# Fitting a nanobody to a TfoX N-terminal domain

A tryptophan projects from a helix of this target, a TfoX N-terminal domain-containing protein from Verrucomicrobiota, with glutamates and proline-bearing loops nearby. Every structure and outcome described here is computed, and none has been confirmed by experiment.

Target sequence: MRELFATRAAVVHPFAWVIEPLENEPTLVVRSMFGGKAVYLHGRFVLYLTAKTEPWCGVLVPTLREHHASLVGDRPELREHSILGKWLYLPESAATFERDAGWLVTRVRARDPRIGIEPRQKARRANQRRPHSRKQG

Starting nanobody: EVQLVESGGGQVETGGSLRLSCQASGSISSINRPAWFRQRPGKEREFVATINSRTGFTTYGSSVKGRFTISRDNAKSTVYLQMNSLKPEDTAVYYCYAFKSGSYSWGQGTQVTVSS

Computed backbone of the complex, before any changes:
Amino acid sequence: MRELFATRAAVVHPFAWVIEPLENEPTLVVRSMFGGKAVYLHGRFVLYLTAKTEPWCGVLVPTLREHHASLVGDRPELREHSILGKWLYLPESAATFERDAGWLVTRVRARDPRIGIEPRQKARRANQRRPHSRKQG
Amino acid sequence: EVQLVESGGGQVETGGSLRLSCQASGSISSINRPAWFRQRPGKEREFVATINSRTGFTTYGSSVKGRFTISRDNAKSTVYLQMNSLKPEDTAVYYCYAFKSGSYSWGQGTQVTVSS
């Protein structure tokens, strides 16, 4: 209840304006992470705001590679992140950064299934220390 | 280092207008996306407006959209906030804010008081 939304009210970041339209969403949670802001809505990790040097200056979009083509088709300034290649990236330097960031937030509020990942999956994969590249064949 | 100095605050009646200014020191290299934030009594700081210095594209918080206009004068290294149709809810300390290369700078703030 109030604790879940109090964290969101304290967001001070150069791109905090991006998530302004989400301010009244009861499931919004914003956490500091790696010097940026991780944005969760409806229990999913949906956006990451970062304001450092490239490739960490803009909005990262947690997603799966299968969604890249359709999301980039909708907003051509999105691109694969050069370090986190499974995620898409909207750099601050994009000519349409503000409009595209607004579009992302509209899709996030609408629960677009192409945007966001489950944070709980990280715990399962951390326990599943698999494989290893084994040479068989 | 960038220092930011706000001015133009004061008292005004509901429905009135004020124009805030933010002047930057070290102006040429530091301010790519100047912004205004405000802190209302008993509340945390909240976003008001920002302008892309390169393109001129503007973005506003929902509570001020349509009433406030941000602008920039590059030659004077100054950012303005024109506030029209003011309401008592706009009473706050208004802060100029700048970001450069992972560093953030705040001005000292200027008080705006809107009386009913």
């Amino acid at each position: 209840m109030r604790e879940l939304f109090a964290t969101r009210a304290a967001v001070v970041h150069p791109f905090a304006w991006v998530i302004e339209p989400l301010e009244n969403e009861p499931t919004l949670v914003v956490r500091s992470m790696f010097g940026g802001k991780a944005v969760y809505l409806h229990g999913r990790f949906v956006l990451y705001l970062t304001a450092k040097t490239e490739p960490w200056c803009g909005v990262l979009v947690p997603t799966l590679r299968e969604h890249h083509a359709s999301l980039v088709g909708d907003r051509p300034e999105l691109r694969e992140h050069s370090i986190l290649g499974k995620w898409l990236y909207l750099p601050e330097s994009a000519a349409t950064f503000e409009r595209d960031a607004g579009w992302l937030v509209t899709r996030v509020r609408a629960r677009d299934p192409r945007i966001g990942i489950e944070p709980r999956q990280k715990a399962r994969r951390a326990n599943q220390r698999r494989p290893h590249s084994r040479k068989q064949g | 280092e960038v220092q930011l100095v706000e001015s133009g605050g004061g008292q005004v009646e509901t429905g009135g207008s004020l124009r805030l200014s933010c002047q930057a020191s070290g102006s040429i290299s530091s301010i790519n996306r100047p912004a205004w934030f405000r802190q209302r009594p008993g509340k945390e700081r909240e976003f008001v407006a920002t302008i892309n210095s390169r393109t001129g594209f503007t973005t506003y918080g929902s509570s001020v959209k349509g009433r406030f206009t941000i602008s920039r004068d590059n030659a004077k290294s100054t950012v303005y906030l024109q506030m029209n149709s003011l309401k008592p809810e706009d009473t706050a300390v208004y802060y100029c804010y700048a970001f450069k290369s992972g560093s953030y700078s705040w001005g000292q703030g200027t008080q705006v008081t809107v009386s009913s």

Numbering runs sequentially along each chain, without an antibody scheme. At the start, the binder's Phe47, Thr50 and Thr59 meet that tryptophan, the target's Trp17. Binder Arg33 forms salt bridges with the target's Glu92 and Glu98, and CDR3 rests against the target's Pro14. Each variant is built on the best design so far and compared with it.

## CDR3 and the edges of the site

With Phe57Leu and Phe99Tyr, predicted affinity falls. Phe57 lay against the target's Glu98, and Phe99 against its Pro14, Ala51 and Cys57. The variant has no reliable pose, so either the lost ring or the added hydroxyl could be responsible.

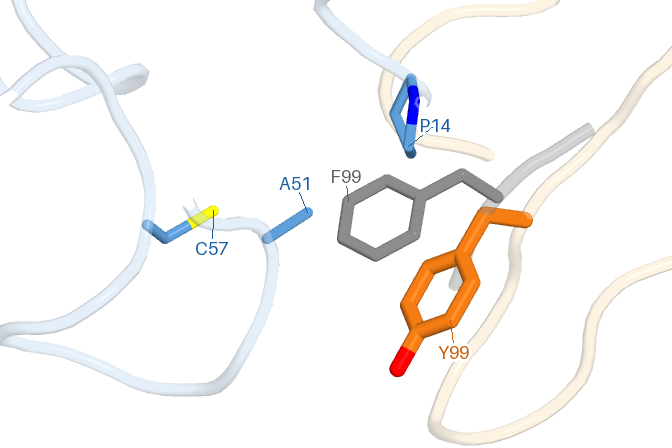
Phe99Tyr is laid onto the earlier pose near Pro14, Ala51 and Cys57, with the old side chain gray, the new one orange and target residues blue. These views use one predicted model apiece and draw its polar contacts as dashes; only those that persist from model to model count as bonds in the text.

Ser101Pro is expected to help, and is kept. The serine had no steady partner, whereas proline packs against the target's Cys57, and the neighboring Gly102 gains a backbone-to-backbone hydrogen bond with the target's Ala51. Proline restricts backbone rotation and may hold CDR3 in a shape suited to that bond.

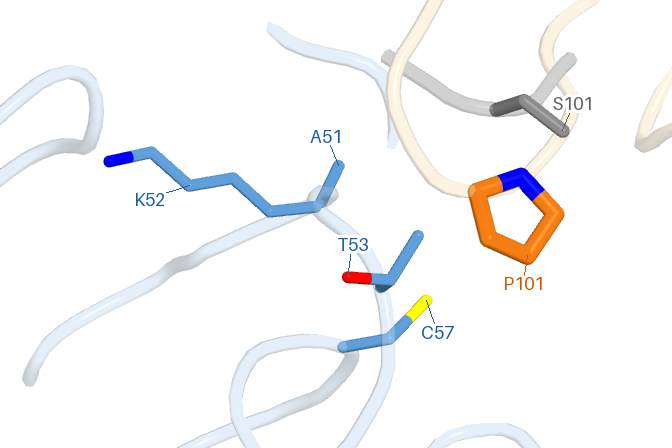
Ser101Pro is shown with the target's Ala51, Lys52, Thr53 and Cys57.

The calculation favors Asn32Arg with Thr59Phe, and both carry forward. Arg32 makes a salt bridge to the target's Glu92, where asparagine had no lasting contact. Phe59 keeps threonine's contact with the target's Trp17 and extends to Glu20 and Pro21. Either gain could matter.

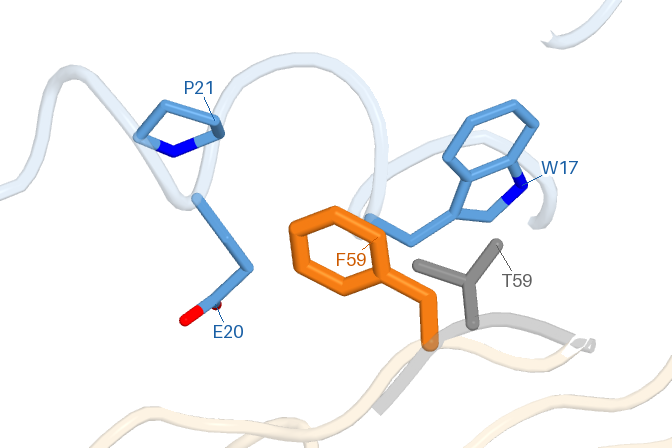
Thr59Phe is shown beside the target's Trp17, Glu20 and Pro21.

## The glutamates and the Pro14 loop

Arg33Lys is expected to be a much weaker binder. Arg33 bridges the target's Glu92 and Glu98 and leans on its Phe97, but with lysine no dependable pose emerges. Charge alone seems insufficient: arginine's flat guanidinium group can donate hydrogen bonds to both acids over a wider span.

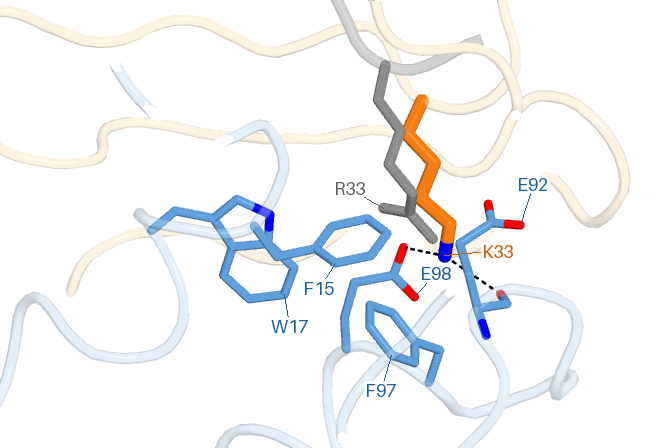
Arg33Lys is shown among the target's Trp17, Glu92, Phe97 and Glu98.

Asn52Leu with Phe99Ile is strongly disfavored by the calculation. Leucine cannot supply Asn52's hydrogen bond to the target's Glu98, and isoleucine replaces a ring that now touches the target's Pro14, Phe15, Ala51 and Cys57. The pose is uncertain and the effects cannot be separated.

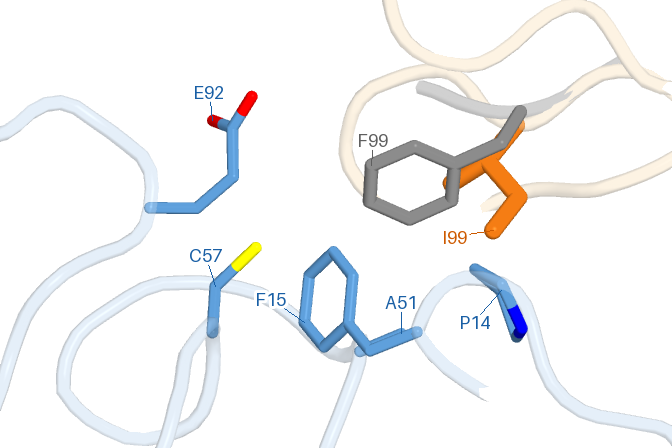
Phe99Ile is overlaid on the earlier pose near the target's Pro14, Phe15, Ala51 and Cys57.

Predicted affinity falls sharply with Arg33Ile and Pro101Gln. Isoleucine cannot form salt bridges with the target's Glu92 and Glu98, while glutamine removes the proline that met its Cys57. Either loss might explain why the model finds no convincing pose.

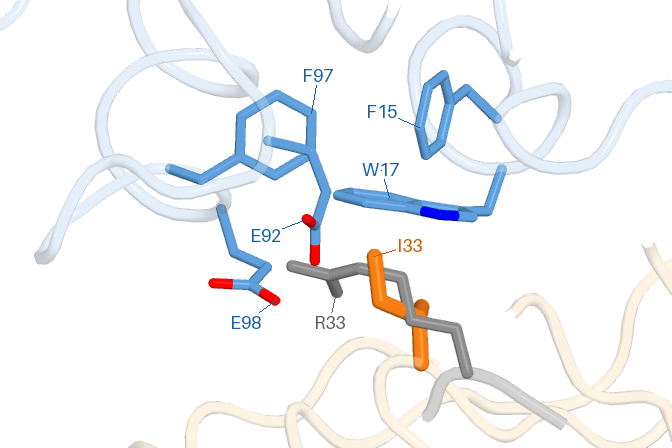
Arg33Ile is shown with the target's Glu92, Phe97 and Glu98.

Tyr97Trp together with Phe99Val is expected to hurt badly. Both original rings pack against the target's Pro14, as aromatic faces often do with proline. One side chain grows and the other shrinks, and the resulting complex cannot be placed with confidence.

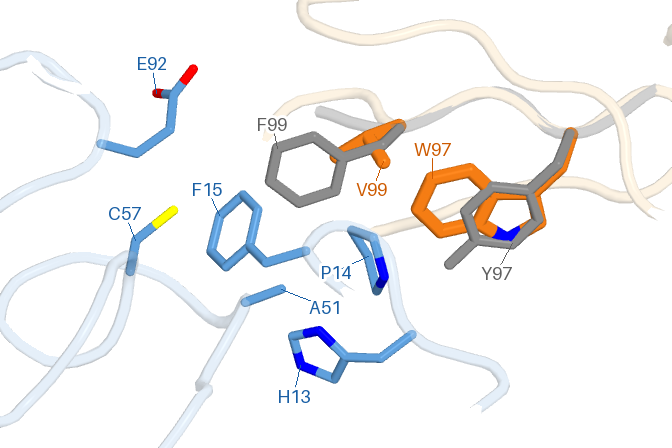
Phe99Val and Tyr97Trp are superimposed on the earlier pose near the target's His13, Pro14 and Phe15.

## Trp17 and the surrounding loops

Phe59Lys is expected to be a weaker binder. Lysine still touches the target's Trp17 but loses Glu20 and Pro21. Although a positive charge might seem apt near a glutamate, a broad ring appears to cover this surface better.

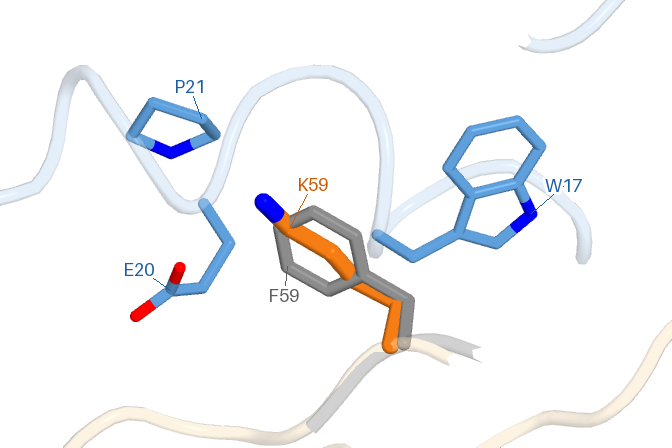
Phe59Lys is shown beside the target's Trp17, Glu20 and Pro21.

The calculation heavily disfavors Thr50Phe with Asn52His. Thr50 sat against the target's Trp17, and Asn52 hydrogen-bonded to its Glu98. Two larger side chains may crowd this area, though without a trustworthy pose that remains a guess.

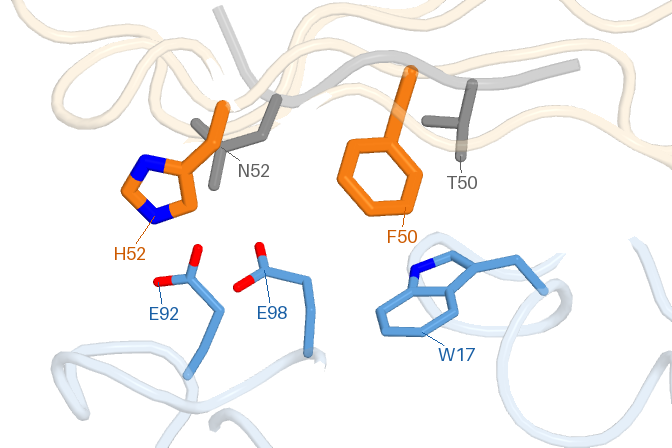
Thr50Phe and Asn52His are shown with the target's Trp17, Glu92 and Glu98.

On its own, Phe99Val makes predicted affinity fall steeply. Valine retains the target's Pro14 but loses Phe15, Ala51 and Cys57. Further along the loop, Pro101 leaves the target's Cys57 and Gly102 loses its bond to Ala51. Valine branches close to the backbone and may push CDR3 out of shape.

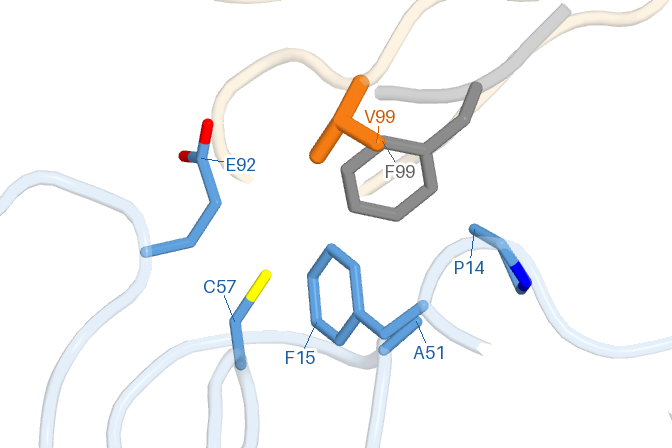
Phe99Val is shown with the target's Pro14, Phe15, Ala51 and Cys57.

Pairing Arg32Lys with Phe57Tyr is expected to give a far weaker binder. Arg32 was paired with the target's Glu92, and Phe57 by now touches both its Trp17 and Glu98. The swaps look conservative, yet no clear pose survives.

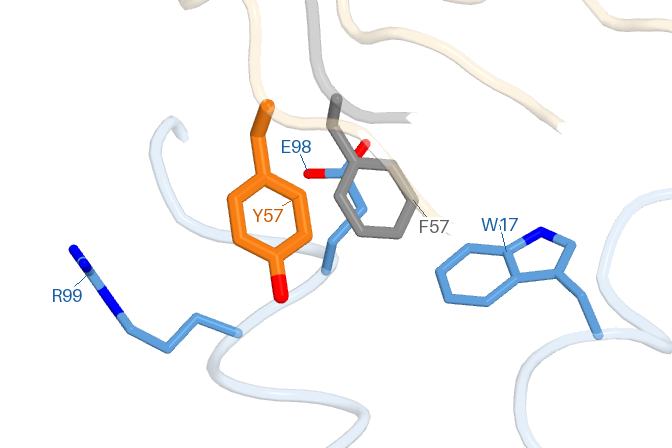
Phe57Tyr, in the variant with Arg32Lys, is shown near the target's Trp17, Glu98 and Arg99.

Phe57Tyr alone is also expected to hurt considerably. Tyrosine stays on the target's Glu98 but loses Trp17, while binder Tyr104 picks up the target's Pro14. These modest shifts hardly explain so large an effect. This swap could account for the preceding result, leaving Arg32Lys unresolved.

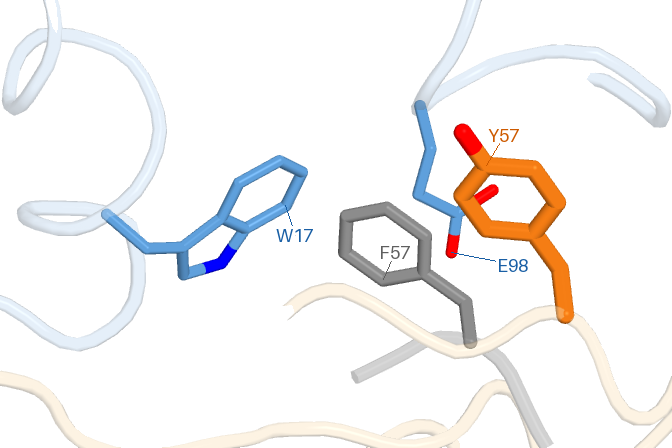
Phe57Tyr is shown with the target's Trp17 and Glu98.

## CDR3 beside Ala51 and Cys57

Pro101Trp is disfavored by the calculation. Tryptophan finds no steady partner in place of proline's contact with the target's Cys57, and Gly102 loses its bond to the target's Ala51. Tyr104 gains the target's Pro14, apparently too little to compensate. Loop shape seems to count for more than bulk here.

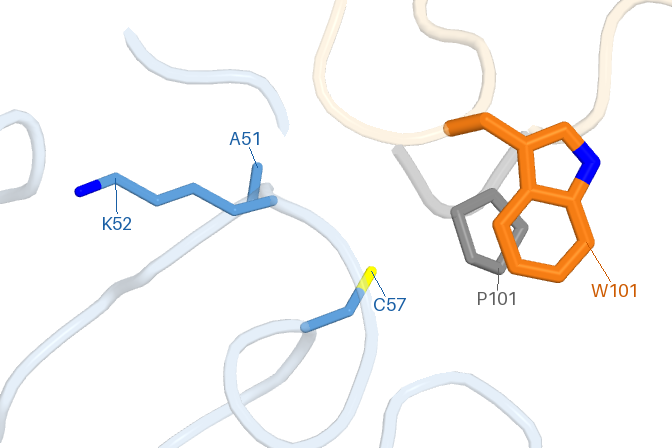
Pro101Trp is shown near the target's Ala51, Lys52 and Cys57.

With Phe99Glu and Pro101Ala, predicted affinity falls a long way. Glutamate brings a charge to the largely nonpolar patch formed by the target's Pro14, Phe15, Ala51 and Cys57, and alanine removes proline's restraint. No reliable pose is available to distinguish these explanations.

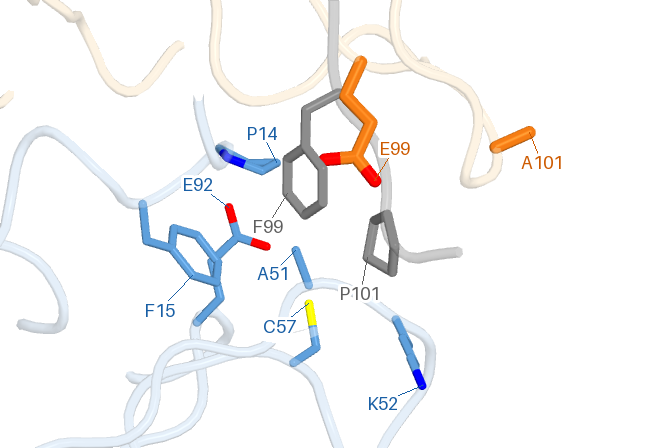
Phe99Glu and Pro101Ala are shown with the target's Pro14, Phe15, Ala51 and Cys57.

Phe99Gly is expected to be a stronger binder, and becomes the best design so far. Glycine gives up all of the ring's steady contacts, but Pro101 now also meets the target's Lys52, and Tyr104 reaches its Pro14. Glycine's backbone freedom may let the loop settle in a way that valine does not permit. A residue that touches the target is not necessarily the best choice for its position.

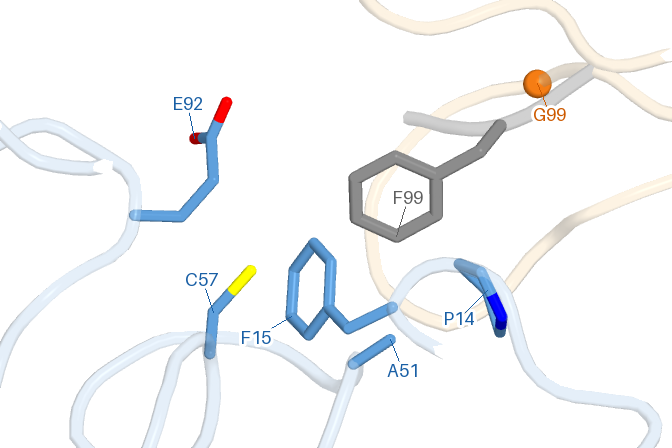
Phe99Gly is shown with the target's Pro14, Phe15, Ala51 and Cys57.

## Around Glu98 and Lys52

Ser53Ile with Phe57Arg is expected to help, and both are retained. Position 53 has no steady target contact before or after. Arg57 loses the target's Trp17 but packs against Glu98, where its charge may be welcome although no salt bridge appears. Phe59 shifts from the target's Glu20 and Pro21 to Glu98. Neither swap can be credited alone.

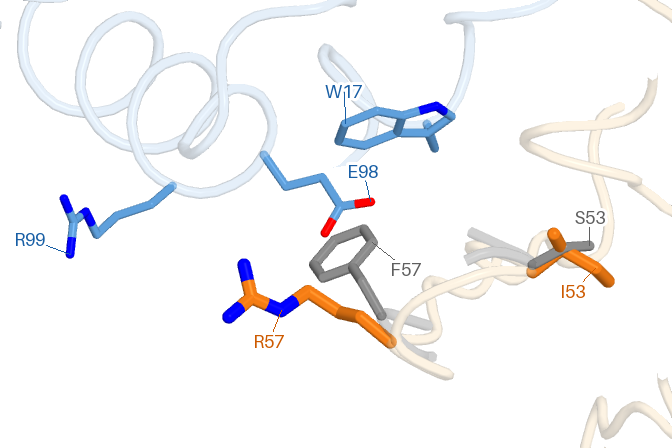
Phe57Arg and Ser53Ile are shown near the target's Trp17, Glu98 and Arg99.

Asn52His plus Phe59His is strongly disfavored by the calculation. His52 only grazes the target's Glu98, to which asparagine was hydrogen-bonded. His59 keeps phenylalanine's contacts with the target's Trp17 and Glu98. The missing bond is the visible difference, but the more polar ring at 59 may also contribute.

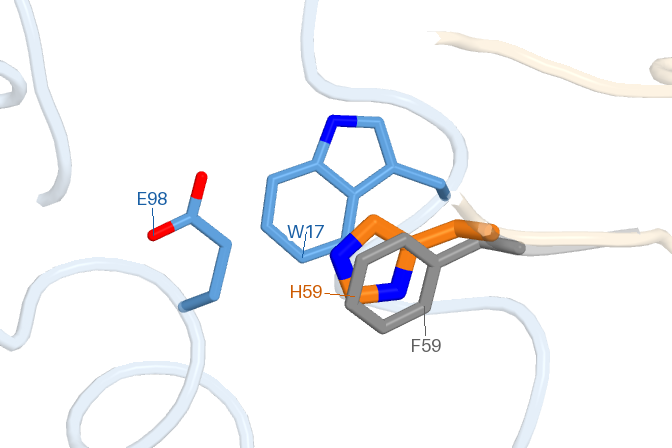
Phe59His is shown beside the target's Trp17 and Glu98.

Reverting two positions, with Ile53Ser and Pro101Ser, makes predicted affinity fall markedly. Position 53 still has no steady partner. Where proline packed against the target's Lys52 and Cys57, serine merely brushes Lys52 and Thr53. This fits the earlier preference for proline, without ruling out an indirect role for Ile53.

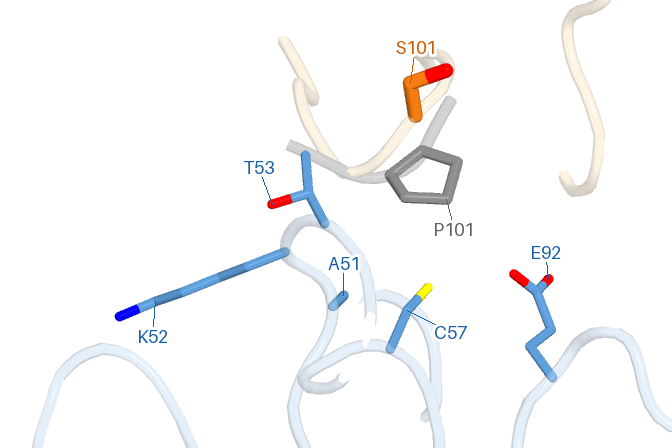
Pro101Ser is shown with the target's Ala51, Lys52, Thr53 and Cys57.

## The whole interface

The best design overall carries Asn32Arg, Ser53Ile, Phe57Arg, Thr59Phe, Phe99Gly and Ser101Pro. It is expected to be a far stronger binder than the starting nanobody, and its interface is modelled with confidence.

Final sequence: EVQLVESGGGQVETGGSLRLSCQASGSISSIRRPAWFRQRPGKEREFVATINIRTGRTFYGSSVKGRFTISRDNAKSTVYLQMNSLKPEDTAVYYCYAGKPGSYSWGQGTQVTVSS

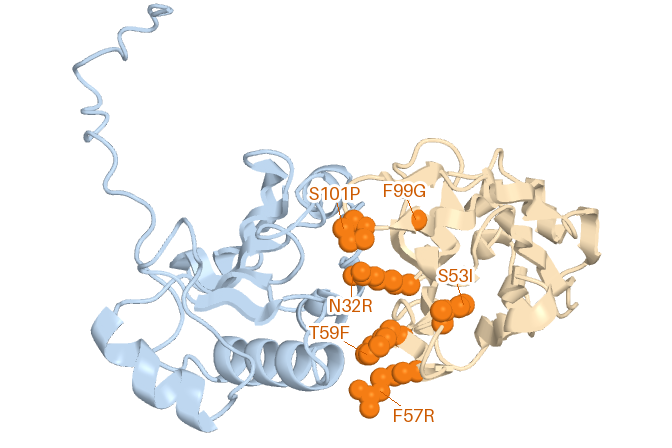
The final complex shows the target in pale blue and the binder in pale orange, with side chains that differ from the start as orange spheres.

The predictions favor a binder that meets the target's Glu92 and Glu98 with arginine at 33, supported by Arg32 and a hydrogen bond from Asn52. Around the target's Trp17 they favor the existing Phe47 and Thr50 together with phenylalanine at 59. Arg57 and Ile53 are supported only as a pair.

In CDR3, they favor glycine at 99 and proline at 101, which appear to seat the loop against the target's Lys52 and Cys57 while Gly102 bonds to the backbone of its Ala51. The binder's Tyr97 and Tyr104 cover the target's Pro14, and its Phe37 and Trp106 cover the target's Val12.

Taken singly, the swaps to avoid according to the predictions are lysine at 33 or 59, tyrosine at 57, valine at 99 and tryptophan at 101. Replacing Asn52 also looks risky, though it is only ever tested alongside another swap.